The target is a recombinase domain-containing protein from Enterobacterales.

Target sequence: MYGKLRNSKTAIFDEKVKPVFEELIEYGFGYSALANALNTKGIPTRWGQHWTIDSVRQTLKRLDLKTL

Starting nanobody, numbered sequentially along the chain: QVQLQESGGGLVQAGGSLRLSCAASGHSISDYDVGWFRQAPGKEREFVGAIGAVLGVTSYADSVKDRFTISRDNAKNTVYLEMNNLKPEDTAVYYCAAVPVGRGNRYLAEDYDYWGQGTQVTVSS

Computed backbone of the complex, before any changes:
């Protein structure tokens, strides 16, 4: 039941970070640049860890977003 | 922890301009997504625009696009809303709000942790 009720902790996290991902993608950031920008700003993954290319890729997939 | 204070509201003729300020204290505004919202009497609070903390990219509601501009001055710890070509339907109390970047969706009022008390903008015809 998407769009009406967000019950998953992953879905809640994704909604909160989605604008940051969209912003960076629009500026032309790729996977590595996204990970670096998020880490520099101190934005953790949903597990409290640093971003890696793999965690960026997985998050983009969940958000249905693609880099340019 | 961050405290926000809006200023710069007032009465202005249609077609006129105003610049609102959102002065932050307690923490650096550069670590926050900052949004502007407005609420007219008897209506729900609506999104006006936001500025992102990472790249400073701005986004605007369609109703104000091309008329309003958001900027940030980190040296003054202040975010601005520059409003041009004002219309009577822009009359509202304007609020700035802040959320640590990545901790909330900058387009959703309910995701913001810190709010100013608001400044009244009244646009006469």
């Amino acid at each position: 039941m998407y769009g009406k009720l967000r019950n998953s902790k992953t879905a809640i996290f994704d909604e909160k970070v989605k604008p940051v991902f969209e912003e960076l993608i629009e500026y032309g950031f790729g996977y590595s640049a996204l990970a670096n920008a998020l880490n520099t700003k101190g934005i953790p993954t949903r597990w409290g860890q640093h971003w890696t290319i793999d965690s960026v890729r997985q998050t983009l997939k969940r958000l249905d977003l693609k880099t340019l | 922890q961050v405290q926000l204070q809006e200023s710069g509201g007032g009465l202005v003729q249609a077609g006129g301009s105003l610049r609102l300020s959102c002065a932050a204290s307690g923490h650096s505004i550069s670590d926050y997504d900052v949004g502007w919202f407005r609420q007219a009497p008897g209506k729900e609070r609506e999104f006006v625009g936001a500025i992102g903390a990472v790249l400073g990219v701005t986004s605007y509601a369609d109703s104000v696009k091309d008329r309003f501009t958001i900027s940030r001055d980190n040296a003054k710890n202040t975010v601005y809303l520059e409003m041009n070509n004002l219309k009577p339907e822009d009359t509202a109390v304007y609020y700035c709000a802040a959320v640590p970047v990545g901790r909330g969706n900058r387009y959703l009022a309910e995701d913001y942790d810190y709010w100013g008390q608001g400044t009244q903008v009244t646009v006469s015809s």

All structures and binding effects here, however plausible, are computed rather than measured.

The first candidate combines V to P at position 101, N to S at position 105 and Y to R at position 107, all in the binder's CDR3. Relative to the starting design, they weaken the predicted interaction. Originally, V101 rests against target K41 and I43, N105 hydrogen-bonds to the backbone of target E15, and both N105 and Y107 lie against target P19. The variant cannot be placed reliably, and no single substitution can be blamed. The starting sequence remains the working design.

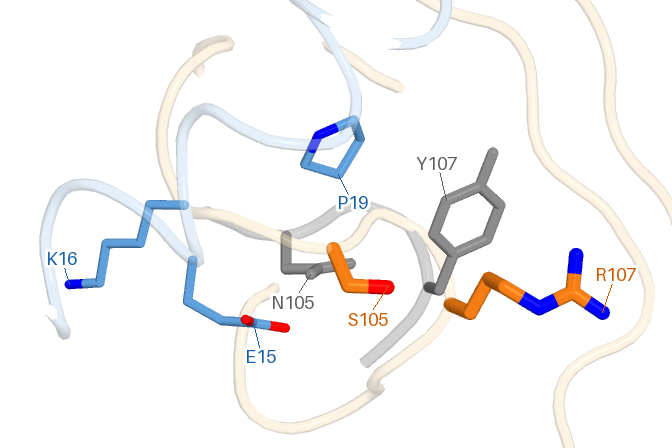
Substitutions N to S at position 105 and Y to R at position 107 are overlaid on the earlier pose near target E15, K16 and P19, with old side chains gray, new ones orange and target residues blue. In every panel, a dashed line is a polar contact in that particular model; the text follows the consensus of the predictions, so the two can differ.

With G to A at position 102, the binder is predicted to underperform the working design. G102 only grazes target K16, V17, V20 and I43, and the alanine variant has no dependable pose. The loop may pass too close to this surface to fit even a methyl group.

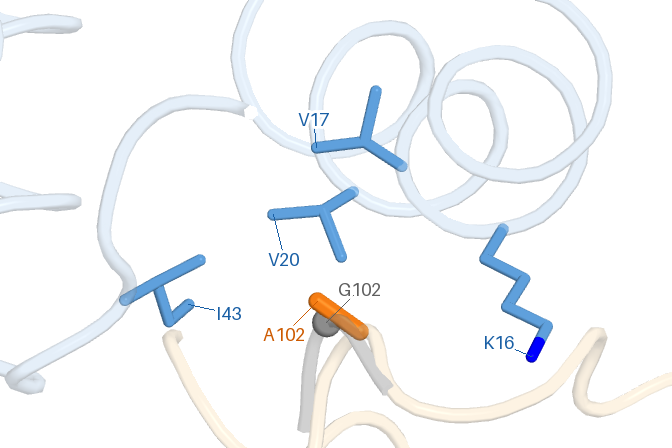
G to A at position 102 is shown with target K16, V17, V20 and I43.

On this prediction, V to I at position 54, in CDR2, would make binding stronger. V54 contacts target L24, whereas I54 also reaches target K41. The extra carbon plausibly extends the hydrophobic contact to the aliphatic part of that lysine. I54 enters the working design.

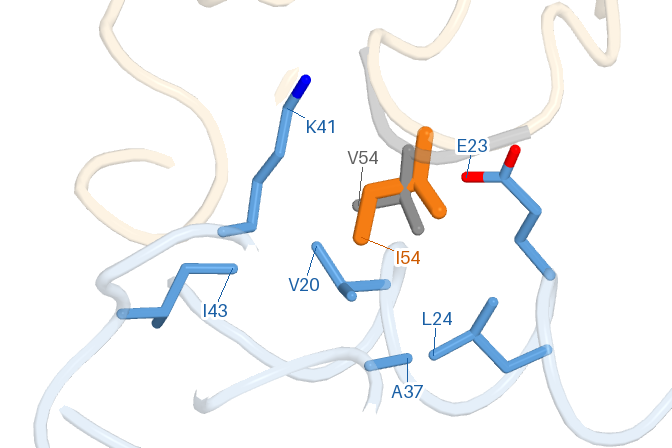
V to I at position 54 is shown with target V20, L24, K41 and I43.

Against the working design, the candidate with G to F at position 104 loses heavily on predicted affinity. G104, in CDR3, brushes target K16, and with phenylalanine no convincing complex emerges. The ring may lack room, or the loop may need a backbone shape that glycine adopts most easily.

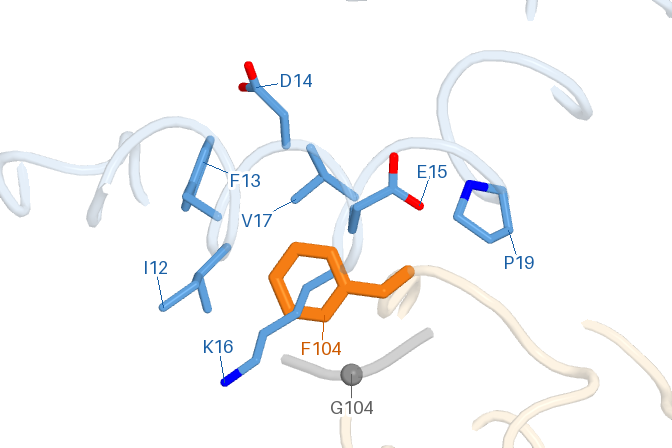
G to F at position 104 is overlaid on the earlier pose near target E15, K16, V17 and P19.

Relative to the working design, L to N at position 55 makes the modelled interaction much weaker. L55, in CDR2, makes a backbone hydrogen bond to target E23 and nestles against target E23, L24 and Y27. The variant's placement is uncertain, but a polar amide is probably a poor substitute for leucine on this largely nonpolar patch.

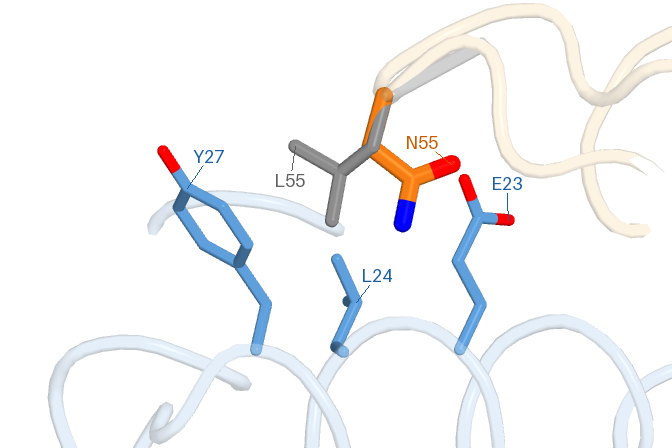
L to N at position 55 is overlaid on the earlier pose near target E23, L24 and Y27.

With N to Y at position 105, the binder is expected to fall far short of the working design. N105 hydrogen-bonds to the backbone of target E15 and touches target P19, while the tyrosine's contacts are unresolved. A long aromatic side chain is unlikely to reproduce the geometry of the short amide.

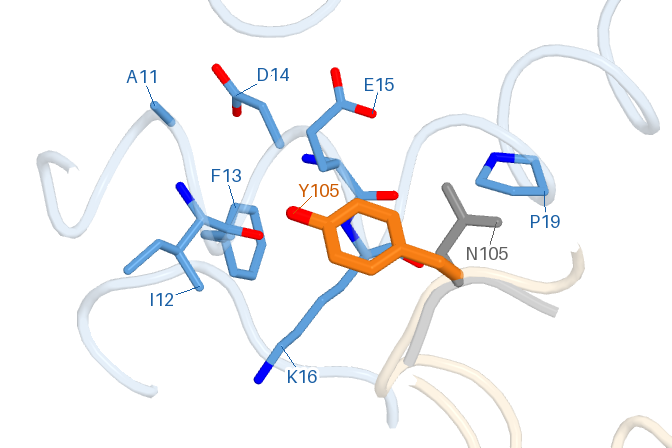
N to Y at position 105 is overlaid on the earlier pose near target E15, K16 and P19.

As predicted here, G to N at position 104 would make binding much weaker. Glycine's light touch on target K16 gives way to an ill-defined complex. Since a small polar residue fails as the aromatic one does, the likely need is for glycine's flexibility or its lack of a side chain.

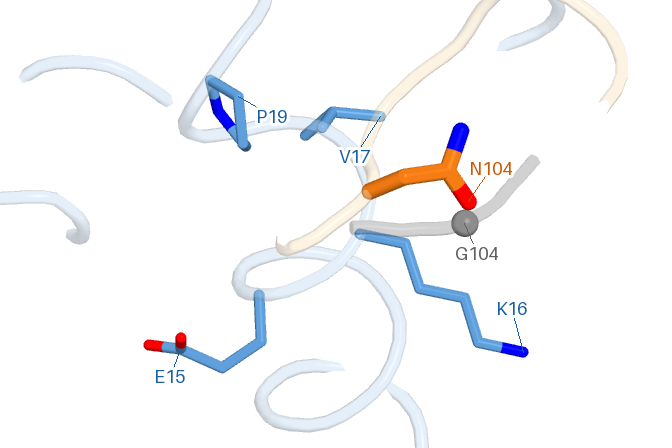
G to N at position 104 is overlaid on the earlier pose near target E15, K16, V17 and P19.

Against the working design, R to Y at position 106 loses by a wide margin on computed affinity. R106, in CDR3, lies along target P19 and forms a salt bridge with target E23. The variant has no trustworthy pose. Tyrosine could in principle cover a proline, but it cannot supply the positive charge, which probably explains the loss.

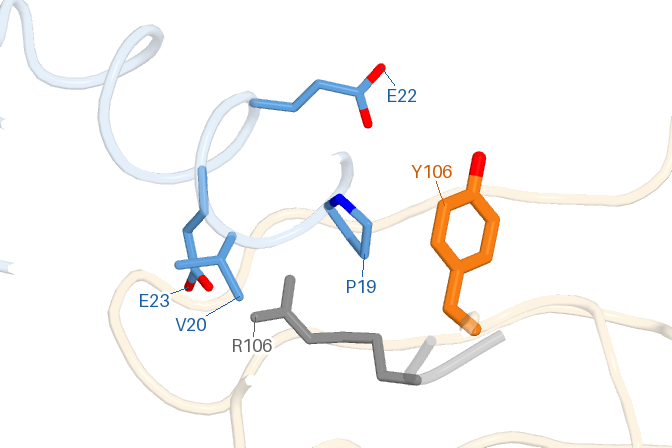
R to Y at position 106 is shown with target P19, V20, E22 and E23.

The next candidate carries V to P at position 99, P to G at position 100 and N to S at position 105. Together they make the predicted interaction much weaker than the working design's. Binder V99 and P100 have no lasting target contact, whereas N105 engages target E15 and P19. The new contacts cannot be assigned. Moving a proline may reshape CDR3, and serine may be too short for the hydrogen bond, but these effects cannot be separated.

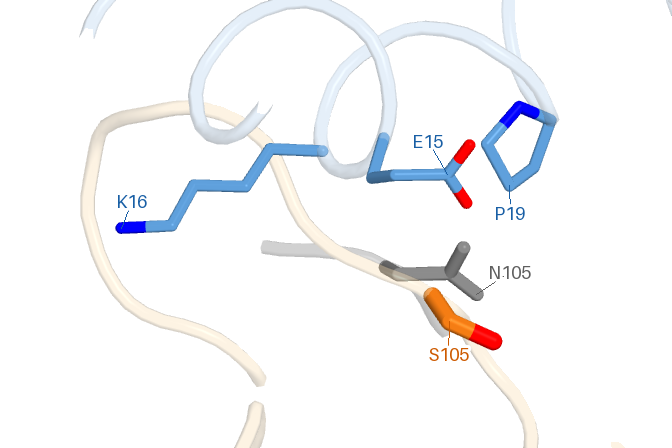
N to S at position 105 is overlaid on the earlier pose near target E15, K16 and P19.

With G to K at position 56, in CDR2, the binder is predicted to underperform the working design. Both glycine and lysine only skim target E23, so the added charge gains no salt bridge. The contacts do not explain the decline.

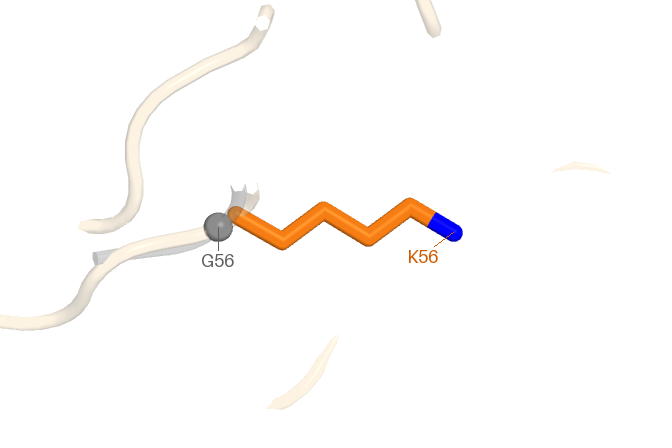
G to K at position 56 is shown with no target residue near enough to draw.

On this prediction, V to S at position 57 would strengthen binding. V57, in CDR2, simply leans on target E23. S57 keeps that contact and adds hydrogen bonding to the same glutamate through both backbone and side chain. A hydroxyl likely suits the carboxylate better than valine's methyl groups do. S57 joins I54 in the working design.

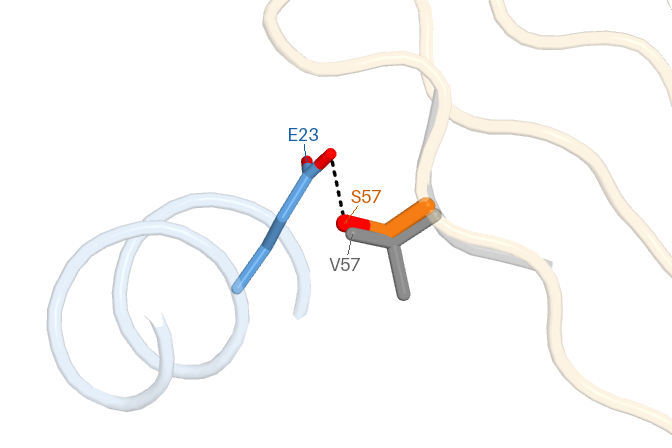
V to S at position 57 is shown with target E23.

Against the working design, Y to S at position 107 loses heavily on modelled affinity. Y107 sits against target P19, and the serine variant finds no clear binding position. Aromatic rings pair well with proline, so the loss of that broad surface is the likely cost.

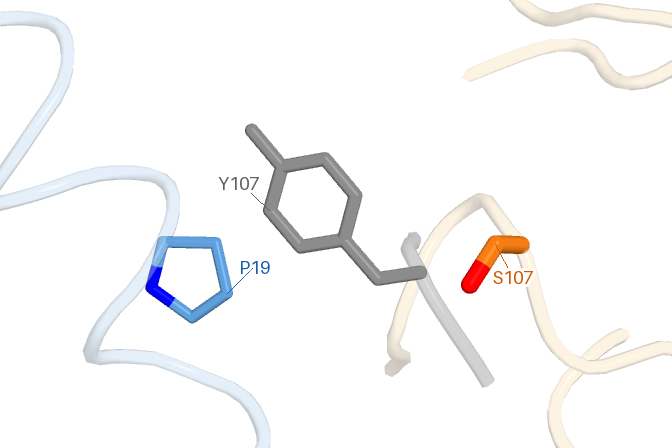
Y to S at position 107 is shown with target P19.

Another candidate combines D to W at position 31, V to Y at position 101 and N to F at position 105. Relative to the working design, the predicted interaction is much weaker. Beforehand, D31 in CDR1 forms a salt bridge with target K41, V101 contacts target K41 and I43, and N105 touches target E15 and P19 while hydrogen-bonding to the E15 backbone. No reliable pose remains. The aromatics may cost polar interactions and crowd the interface, though their individual shares are unknown.

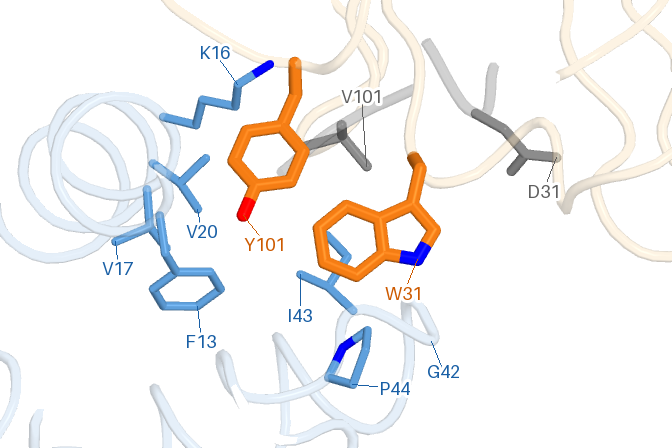
V to Y at position 101 and D to W at position 31 are shown with target V20, G42, I43 and P44.

With S to K at position 30, G to S at position 56 and L to K at position 108, the binder is predicted to outperform the working design. K30 retains the backbone hydrogen bond that S30 makes to target K41, and S56 is as marginal to target E23 as glycine is. K108 only grazes target E15, where L108 sits snugly. These contacts do not account for the gain. The lysines might complement the target's acidic residues at longer range, but no substitution can be credited alone. All three are carried forward.

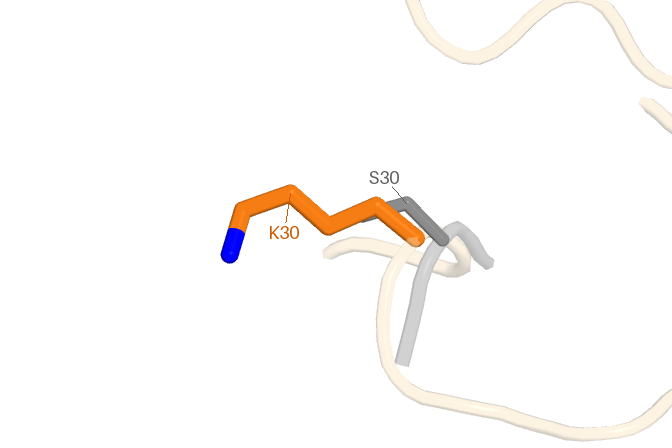
S to K at position 30 is shown with no target residue near enough to draw.

As modelled, I to Q at position 54, G to Q at position 104 and Y to F at position 107 would together make binding much weaker. In the working design, I54 meets target L24 and K41, G104 brushes target K16, and Y107 covers target P19. The variant's pose is undetermined. Earlier losses at position 104 make that substitution a suspect, so this says little about whether Y107 needs its hydroxyl.

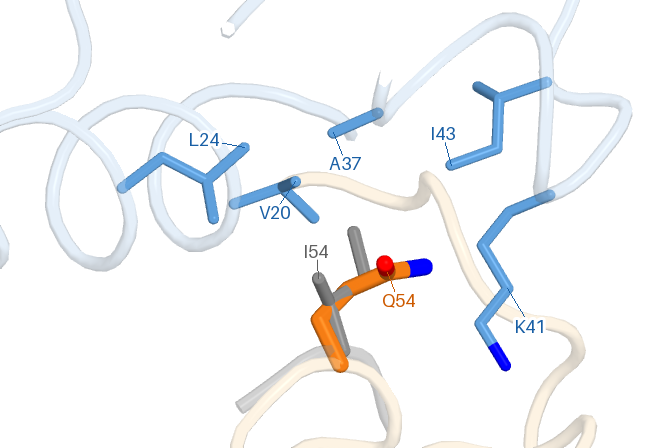
I to Q at position 54 is overlaid on the earlier pose near target V20, L24, K41 and I43.

Against the working design, G to N at position 102 loses by a large margin on predicted affinity. G102 skims target K16, V17, V20 and I43, and the asparagine variant cannot be positioned with confidence. As with alanine, space may be lacking, and an amide would also be poorly matched to these mostly nonpolar neighbours.

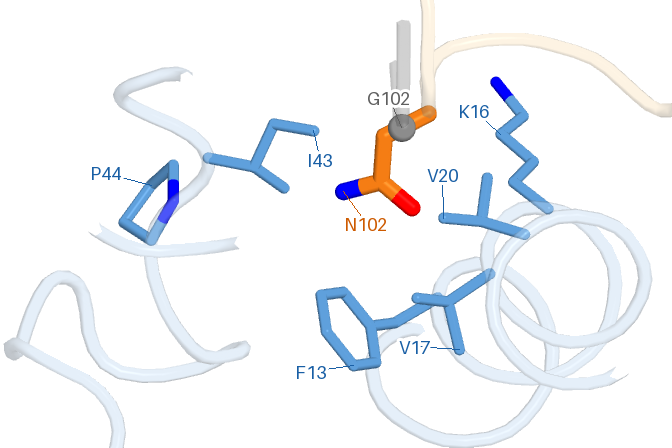
G to N at position 102 is shown with target K16, V17, V20 and I43.

Relative to the working design, G to Y at position 104 greatly weakens the computed interaction. Glycine makes only glancing contact with target K16, yet tyrosine leaves no credible pose. This agrees with phenylalanine and asparagine, and suggests that a residue can matter through loop shape or close fit while contributing little direct contact.

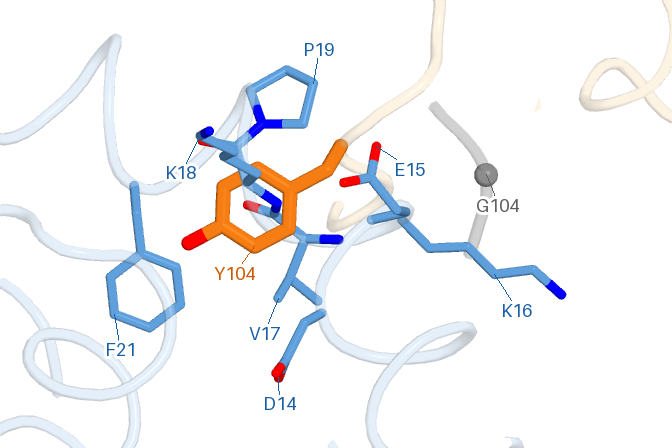
G to Y at position 104 is overlaid on the earlier pose near target E15, K16, V17 and P19.

With I to A at position 54, the binder is expected to fall far below the working design. I54 spans target L24 and K41, while the alanine variant has no settled placement. A methyl group probably cannot fill that space, consistent with the predicted gain from valine to isoleucine. I54 stays.

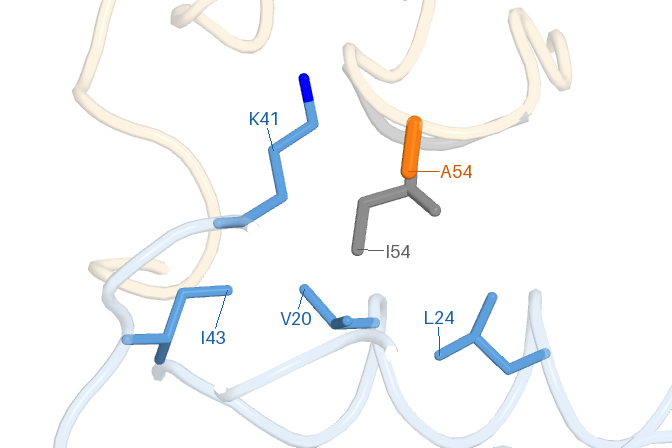
I to A at position 54 is overlaid on the earlier pose near target V20, L24, K41 and I43.

The best design overall carries S to K at position 30, V to I at position 54, G to S at position 56, V to S at position 57 and L to K at position 108. It is predicted to bind far better than the start, with moderate confidence in the modelled interface.

Final sequence: QVQLQESGGGLVQAGGSLRLSCAASGHSIKDYDVGWFRQAPGKEREFVGAIGAILSSTSYADSVKDRFTISRDNAKNTVYLEMNNLKPEDTAVYYCAAVPVGRGNRYKAEDYDYWGQGTQVTVSS

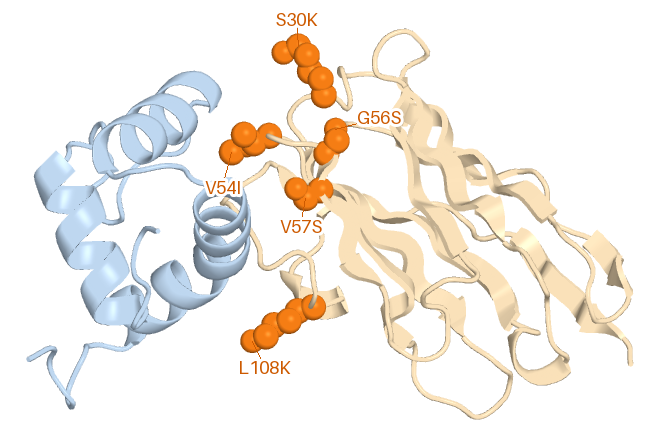
The whole final complex shows the target in pale blue and the binder in pale orange, with side chains that differ from the start as orange spheres.

The predictions favor a binder whose CDR2 combines sizeable aliphatic side chains with a small hydrogen-bond donor: I54 against target L24 and K41, L55 against target E23, L24, Y27 and F29, and S57 bonded to target E23. In CDR3, they favor a short amide at 105 for the backbone of target E15, arginine at 106 for target E23 and P19, and an aromatic ring at 107 over that proline. Binder V101 and R103 add contacts with target I43 and P44, respectively. CDR1 holds target K41 through the backbone at 30 and an acidic side chain at 31, though neither position is tested alone.

The predictions disfavor replacing the binder's glycines at 102 and 104, shrinking 54 or 107, making 55 polar, putting a bulky ring at 105, removing the charge at 106, or placing lysine at 56. Lysines at 30 and 108 and serine at 56 are supported only as a set.